# Mutations in a minibinder against a replication protein A subunit

The target was Replication protein A 14 kDa subunit B-like, from Solanaceae.

Target sequence: MDTSNPAVFVNAELLRSYVGRKVRAVIQVMRSDGGTVIGRSTDEQQIAVKGNPPGPLTTFVEVIGIADSNQSIRAEIWSNFGDTLDTHSYNHVCLLANGDYKHLFI

Starting minibinder: SDNMTKEELLEEIREVAKGNPKYADLYIELARNEAFSAQILRILLEYMAIRVAVKEAEEEEENQ

Structure prediction before any mutation:
Amino acid sequence: MDTSNPAVFVNAELLRSYVGRKVRAVIQVMRSDGGTVIGRSTDEQQIAVKGNPPGPLTTFVEVIGIADSNQSIRAEIWSNFGDTLDTHSYNHVCLLANGDYKHLFI
Amino acid sequence: SDNMTKEELLEEIREVAKGNPKYADLYIELARNEAFSAQILRILLEYMAIRVAVKEAEEEEENQ
């Protein structure tokens, strides 16, 4: 069993604190360019997601991967969340996981 | 599938918290705060289940 690191919930602002770590984030897909997907994070800032999705992406996608820069993730797992998502609620989870409940998530 | 209501998801989270008391305050926050949708509570439930499984595996390795 991989016991080393759960993926940390992040939005774009939080991502910069986790370069080299396993993260999970939701994006609203804006465009896709040859191995990179540009999306809007749940805090409204853009991030780049590198990798090859296993199939067509829905508007909202959760990615799990390695933060490889302040503004990018190299994706390992892609999960389609469909064409609607409560992004405010997801952003709330990112803030909660990095704030008062950090000891449970990180 | 994905048709669990918010109330059903909170009940599952409560059951995880009962077995893992460090999650008690988190469960209370999730139950009281209307900002958390059913879709997001499902994500949290899955995350917590994985974290519990990882913790149990780590404890078994330490006790061997």

All structures and effects on binding described here are computed predictions, presumably reasonable but not measured.

## Binder helix 3 and its surroundings

The first design introduced Gln39→Met/Ile40→Arg into binder helix 3, where Gln39 had rested on target Leu85, and Ile40 on target Ser89 and Tyr90. Predicted affinity declined sharply, and no reliable complex emerged. Burying a charged arginine may have been costly, although the mutations were not separated.

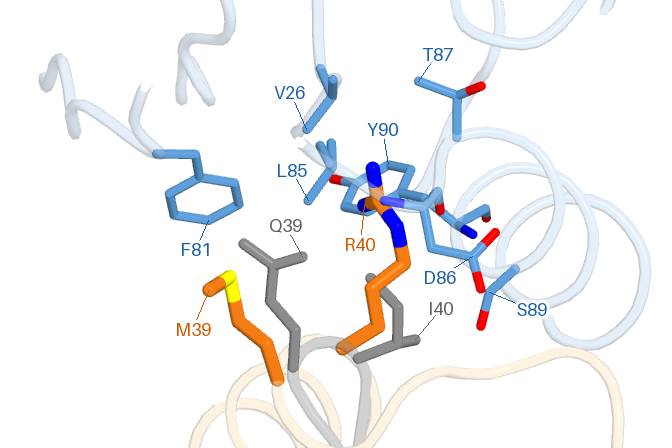
Gln39→Met/Ile40→Arg overlaid on the earlier pose near target Leu85, Ser89 and Tyr90, with old side chains gray, new ones orange and target residues blue. Here and below, any dashes link polar atoms that lie close in one sampled model; only those that persist from model to model count as bonds in the text.

Glu29→Gln/Ile43→Thr altered binder contacts with target Tyr101 (from Glu29) and with target Phe9, Phe81 and Tyr90 (from Ile43). The complex was predicted to be far looser than with the starting design, and its geometry was uncertain. The smaller, polar threonine probably suited that aromatic cluster poorly.

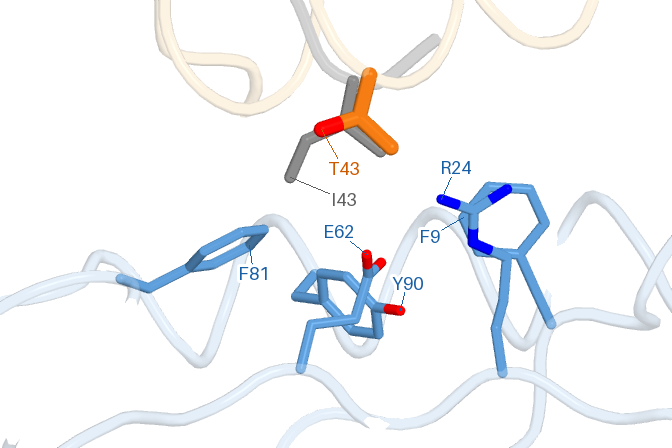
Ile43→Thr with target Phe9, Phe81 and Tyr90.

Ile40→Phe/Tyr47→Gln replaced the isoleucine against target Ser89 and Tyr90, along with a tyrosine that touched target Pro6, Phe9 and Phe105 and hydrogen-bonded to the Phe105 backbone. With these mutations, computed affinity fell. Phe40 lay against target His92 and Val93, while binder Phe36 lost target Val93 and Leu96, suggesting crowding. Gln47 kept the two phenylalanine contacts but lost Pro6 and the hydrogen bond.

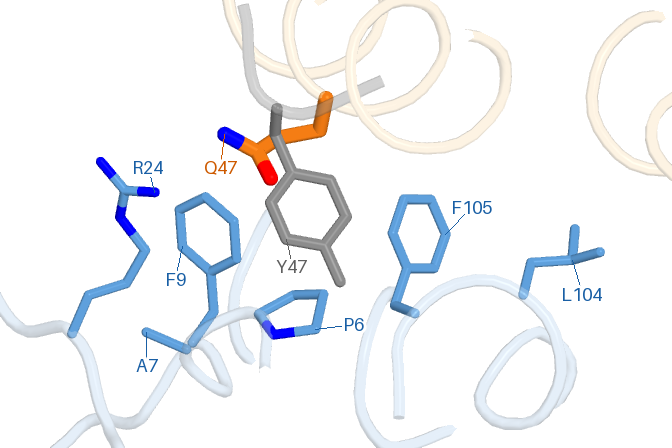
Tyr47→Gln with target Pro6, Phe9 and Phe105.

## The binder loop and its flanking helices

Ala35→Gln/Val54→Lys changed a loop residue whose backbone hydrogen-bonded to target Ser89 and a helix 3 residue touching target Thr3. Predicted affinity was essentially conserved, and the starting design was retained. Gln35 only grazed target Asp86, His88, Ser89 and His92, and Lys54 brushed target Ser4, so both polar side chains probably added little.

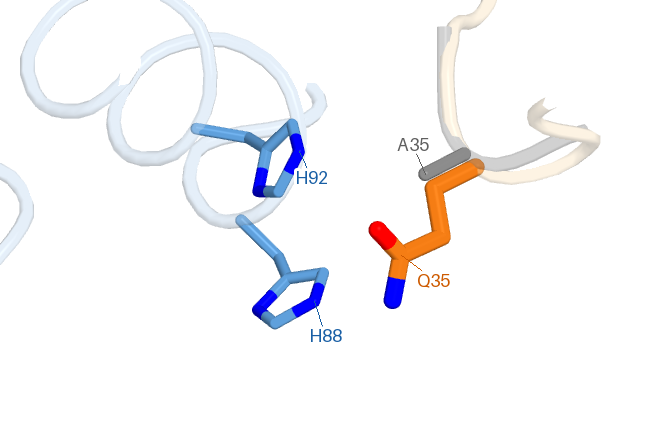
Ala35→Gln with target His88 and His92.

Phe36→Leu/Ile40→Val shrank the side chains facing target His92, Val93 and Leu96 (Phe36) and target Ser89 and Tyr90 (Ile40). In the prediction, this design came out about level with the best design so far and was not adopted. Val40 kept its partners, whereas Leu36 reached only target Ser89 and His92. A new hydrogen bond from binder Asn33 to target His92 may have offset the lost packing and the loss of the Ala35 backbone bond.

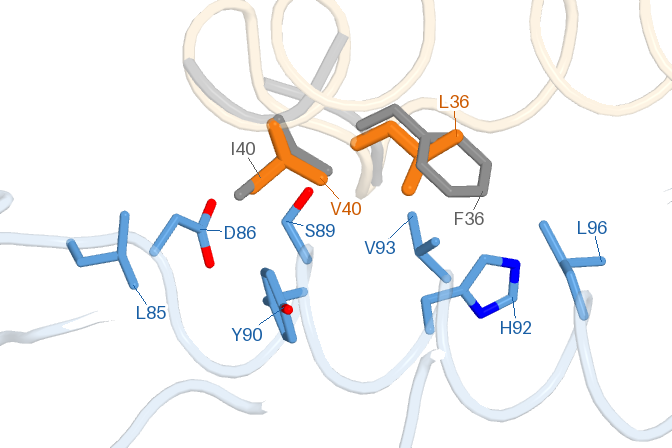
Phe36→Leu/Ile40→Val with target Ser89, Tyr90, His92, Val93 and Leu96.

In Tyr23→Arg/Ala57→Asn, the original helix 2 tyrosine lay against target Leu104, and the alanine had no persistent partner. Much looser binding was predicted, with no dependable binding mode. Replacing an aromatic ring with a charged group beside a leucine was the likelier cause.

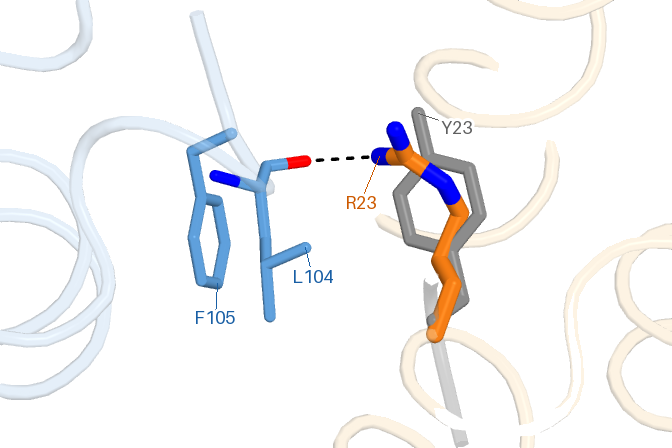
Tyr23→Arg with target Leu104 and Phe105.

Glu29→Ile/Tyr47→Gln combined a change against target Tyr101 with removal of the ring at target Pro6, Phe9 and Phe105. The modelled affinity of this variant declined. Ile29 still touched Tyr101, and Gln47 kept Phe9 while hydrogen-bonding to target Arg24 and the Ala7 backbone. These polar bonds apparently did not make up for the lost packing on Pro6 and Phe105.

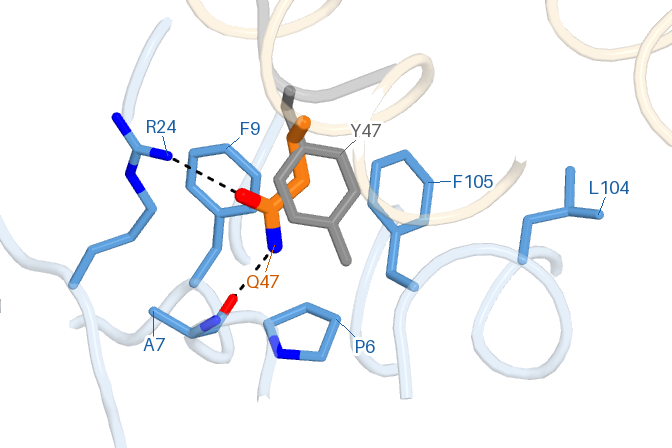
Tyr47→Gln with target Ala7, Phe9, Arg24 and Phe105.

Leu44→Tyr/Glu58→Gln replaced a leucine seated against target Val93 and Phe105 and a glutamate without lasting target contact. The complex was expected to be far looser than with the best design so far, and the binder could not be placed reliably. Tyrosine was probably too bulky or too polar for the leucine's site.

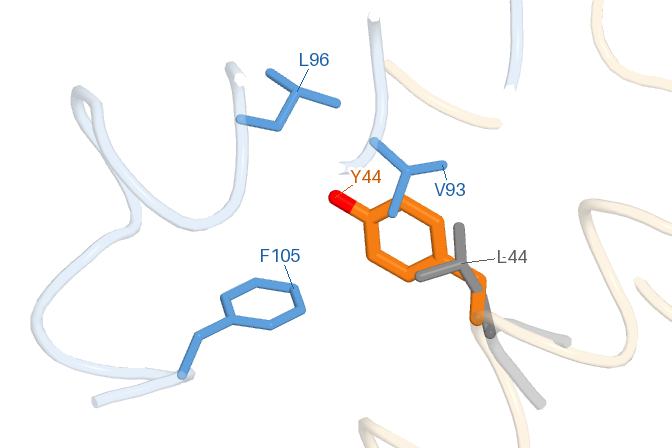
Leu44→Tyr with target Val93, Leu96 and Phe105.

Leu26→Ala/Gln39→Leu affected binder contacts with target Tyr101, Leu104 and Phe105 (Leu26) and with target Leu85 (Gln39). Computed affinity fell steeply, leaving the pose uncertain. Alanine likely left a gap in the hydrophobic patch, although losing Gln39, which the first design also lacked, may have contributed.

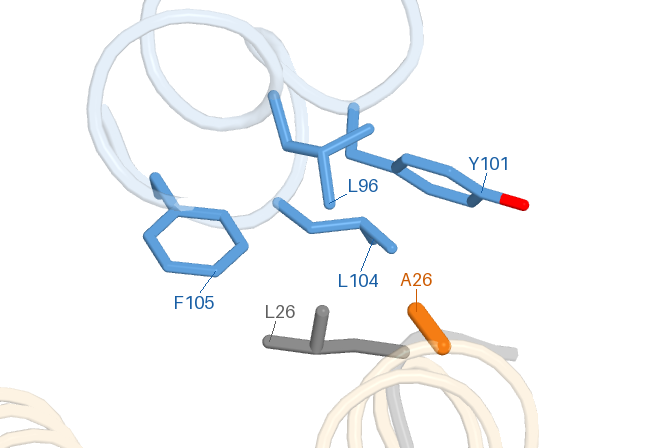
Leu26→Ala with target Tyr101, Leu104 and Phe105.

## The target's aromatic patch and histidine-bearing helix

Ala35→Ile/Tyr47→Phe enlarged the loop residue bonded to target Ser89 and removed the hydroxyl from the ring at target Pro6, Phe9 and Phe105. Predicted affinity was greatly improved, and this became the best design so far. Ile35 kept the backbone bond and packed against target His88 and His92, while binder Gln39 gained a hydrogen bond to the target Asp86 backbone. Phe47 retained Phe9 and Phe105 but lacked the tyrosine's hydrogen bond. Added nonpolar packing in the loop and a ring that was easier to bury may both have helped.

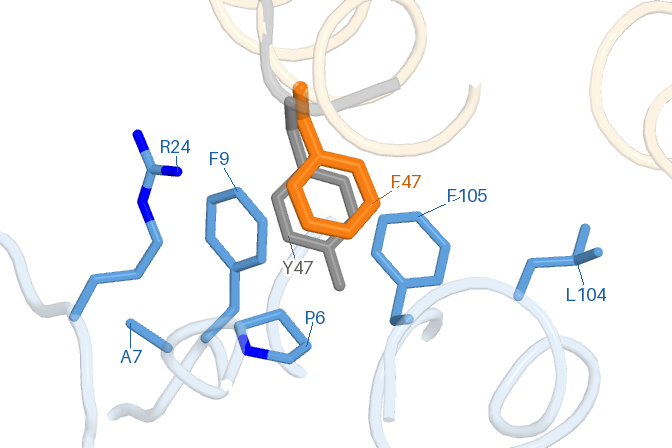
Tyr47→Phe with target Pro6, Phe9 and Phe105.

On this new background, Ile35→Glu/Phe47→Tyr changed the residues against target His88 and His92 and against target Phe9 and Phe105, respectively. The prediction placed it behind the best design so far. Glu35 kept only the backbone bond to target Ser89, and Tyr47 regained target Pro6 and the Phe105 backbone bond. Lost histidine packing, the restored hydroxyl or both could have been responsible.

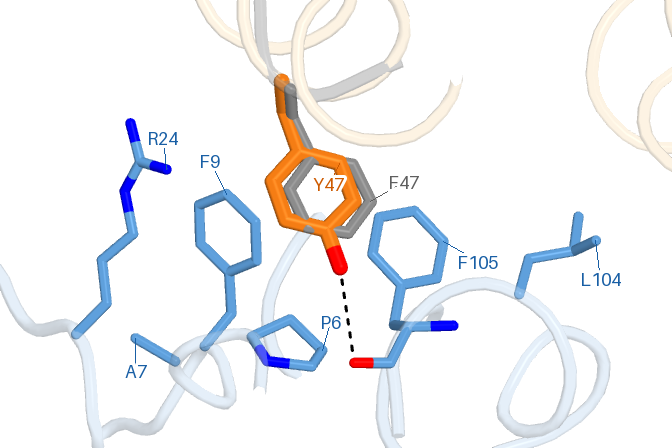
Phe47→Tyr with target Pro6, Phe9 and Phe105.

Phe47→Leu/Arg51→Tyr replaced the ring against target Phe9 and Phe105 and the arginine resting on target Pro6. Far looser binding was predicted, without a trustworthy pose. Leucine may have covered the aromatic patch less well, and a rigid tyrosine one turn away may have fitted poorly.

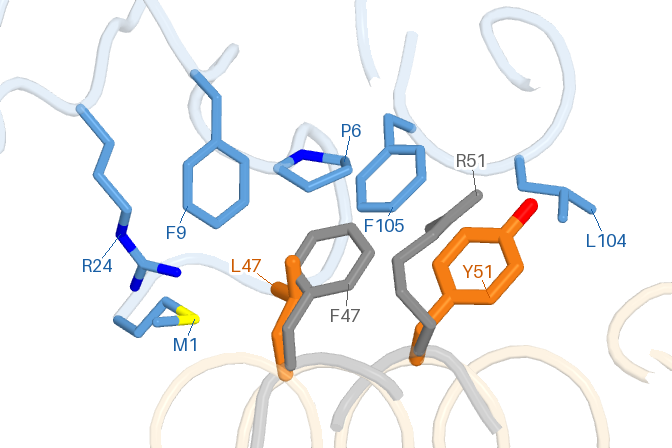
Phe47→Leu/Arg51→Tyr with target Pro6, Phe9 and Phe105.

Tyr23→Leu/Phe36→Ile removed the binder rings at target Leu104 and at target His92, Val93 and Leu96. For this variant, computed affinity declined sharply. Leu23 still touched Leu104, but Ile36 kept only His92, and binder Ile35 lost its backbone bond to target Ser89. Since leucine at 36 had been tolerated earlier, the likely causes were isoleucine's branching close to the backbone, the loss of Tyr23, or both.

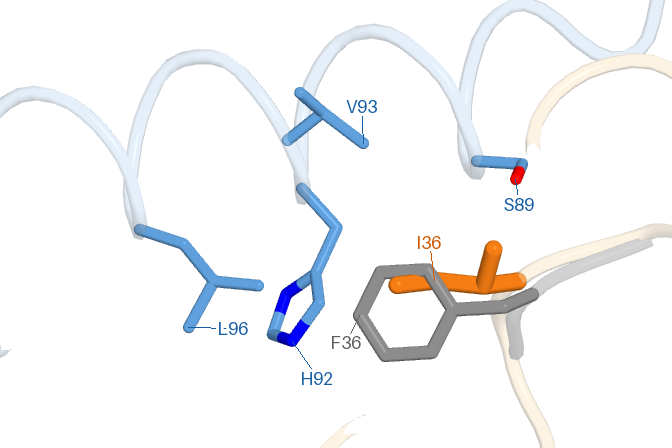
Phe36→Ile with target Ser89, His92, Val93 and Leu96.

Phe47→Tyr/Asn63→Gln paired a change at target Phe9 and Phe105 with one at a residue lacking steady target contact. The complex was predicted to be looser than with the best design so far. Gln63 remained off the interface, so the effect most likely came from Tyr47, even though it again touched target Pro6 and bonded to the Phe105 backbone. That bond may not have repaid the cost of stripping water from the hydroxyl.

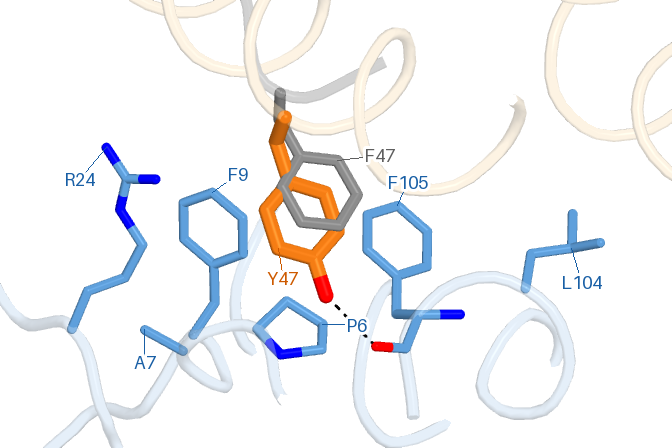
Phe47→Tyr with target Pro6, Phe9, Arg24 and Phe105.

Asp25→Glu/Phe47→Val lengthened a binder residue whose backbone bonded to target Tyr101 and shortened the one against target Phe9 and Phe105. With both introduced, modelled affinity fell. These contacts survived, and others appeared, including a hydrogen bond from binder Arg51 to the target Phe105 backbone. The contacts thus did not explain the decline, though valine offers less surface than a ring.

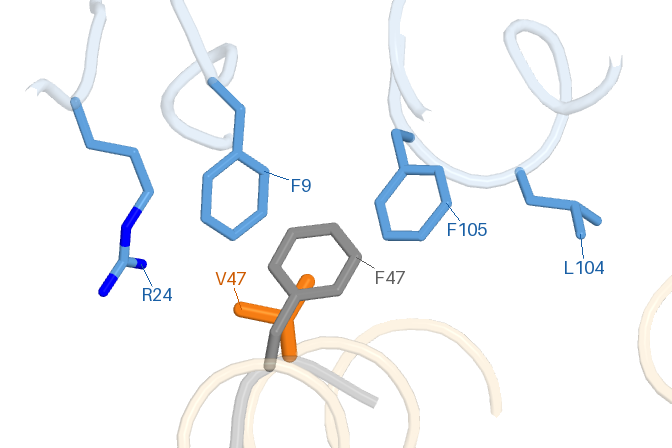
Phe47→Val with target Phe9 and Phe105.

## Around target Ser89, Tyr101 and Leu104

Val16→Ile/Ile40→Val changed a helix 1 residue with no steady target contact and trimmed the side chain against target Ser89 and Tyr90. Predicted affinity was improved, and both mutations were carried forward. Val40 kept its partners and added target Val93, and binder Ser37 gained a further hydrogen bond to target Ser89. Valine may have allowed closer seating, but it had brought no net gain alongside Leu36. Ile16, still off the interface, could have contributed through the binder's own packing.

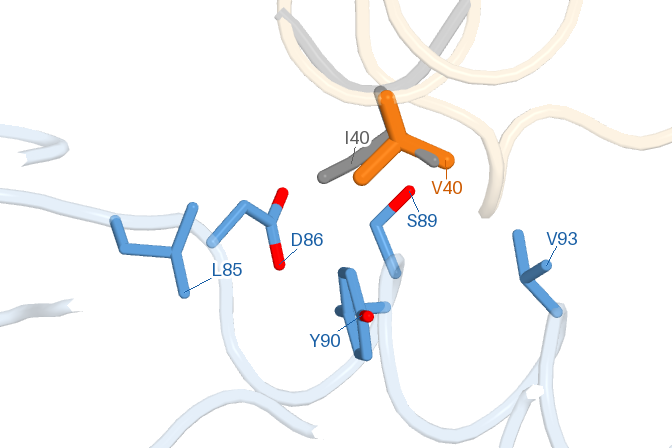
Ile40→Val with target Ser89, Tyr90 and Val93.

Glu34→Asp/Phe36→Gly shortened a loop residue without a regular partner and deleted the side chain covering target His92, Val93 and Leu96. This design was predicted to come out behind the best design so far. Gly36 made only a backbone bond to target Ser89, and hydrogen bonds from binder Ile35, Ser37 and Gln39 were lost. The phenylalanine had probably helped position the loop as well as supplying packing.

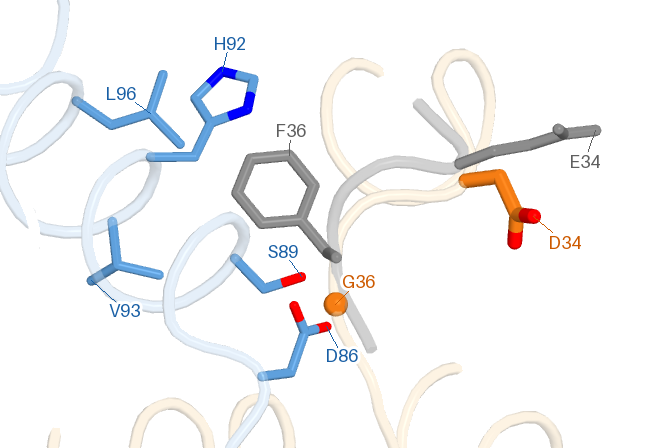
Glu34→Asp/Phe36→Gly with target Asp86, Ser89, His92, Val93 and Leu96.

Glu29→Arg/Ile35→Lys placed positive charges where the binder had touched target Tyr101 and target His88 and His92, respectively. The prediction showed looser binding. Arg29 still contacted Tyr101, and Lys35 kept His92 and the backbone bond to target Ser89 but lost His88. As with glutamate, a charged residue at 35 seemed to cover the histidines less well, although Arg29 may have shared the cost.

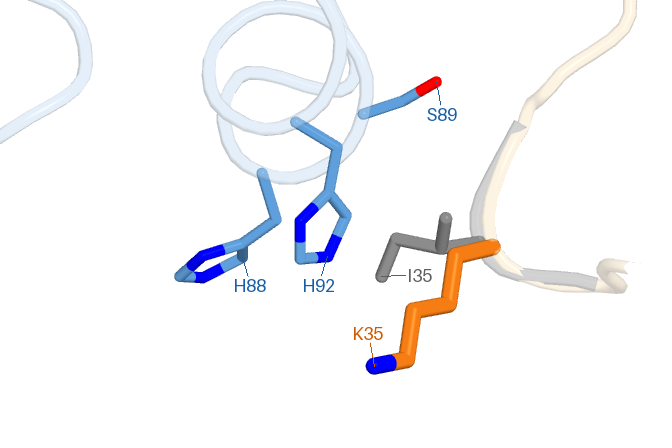
Ile35→Lys with target His88, Ser89 and His92.

Lys22→Phe/Tyr23→Ile replaced neighboring binder residues that both rested on target Leu104. Computed affinity declined. Both new side chains still touched Leu104, so the contacts offered no explanation, although every design lacking Tyr23 had fared worse than its parent.

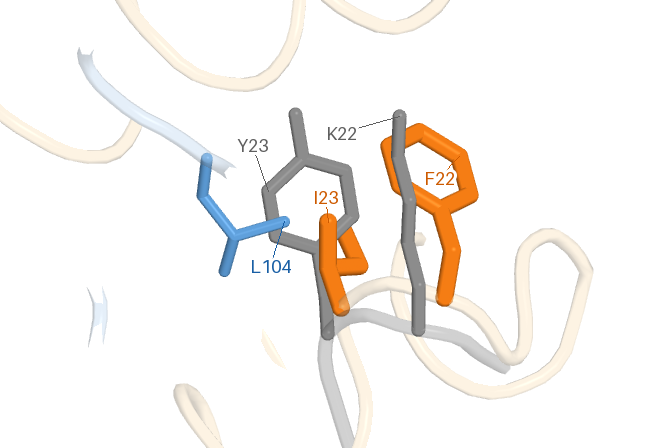
Lys22→Phe/Tyr23→Ile with target Leu104.

## What the target wants from a binder

The best design overall carried Val16→Ile/Ala35→Ile/Ile40→Val/Tyr47→Phe. It was predicted to bind far better than the starting design, with a confidently modelled interface.

Final sequence: SDNMTKEELLEEIREIAKGNPKYADLYIELARNEIFSAQVLRILLEFMAIRVAVKEAEEEEENQ

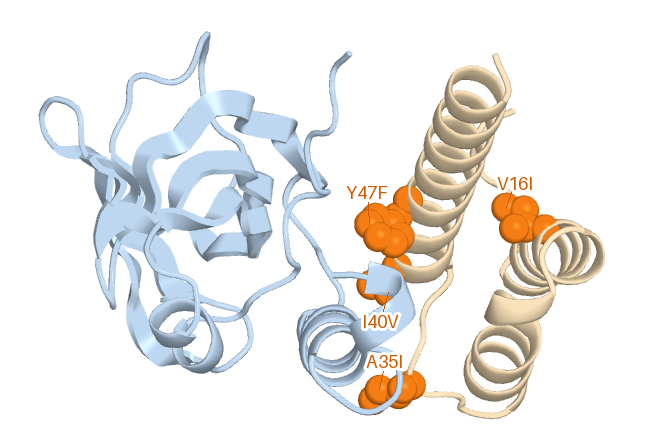
The final complex, with the target pale blue, the binder pale orange and the side chains that differ from the start as orange spheres.

The predictions favored a closely fitted, largely nonpolar interface, although paired mutations make the individual preferences inferences. On binder helix 3, the best-supported choice was phenylalanine at 47, which met target Pro6, Phe9 and Phe105 in the final model. Medium-sized aliphatic residues suited the neighboring sites: Val40 against target Ser89, Tyr90 and Val93, Ile43 in the cluster of target Phe9, Phe81 and Tyr90, and Leu44 against target Val93 and Phe105.

In the loop, the predictions favored Ile35 over target His88 and His92, and Phe36 over target His92, Val93 and Leu96, with leucine apparently tolerated at 36. Hydrogen bonds from binder Ile35 and Ser37 to target Ser89, and from binder Gln39 to the target Asp86 backbone, accompanied this packing. On helix 2, they favored keeping Tyr23 against target Leu104 and Leu26 against target Leu96, Tyr101, Leu104 and Phe105.

The predictions argued against charges at binder positions 23, 35 and 40, larger rings at 40 and 44, and small side chains at 26, 36 and 43. At 47, neither aliphatic residues nor polar groups offering extra hydrogen bonds were predicted to match a plain aromatic ring.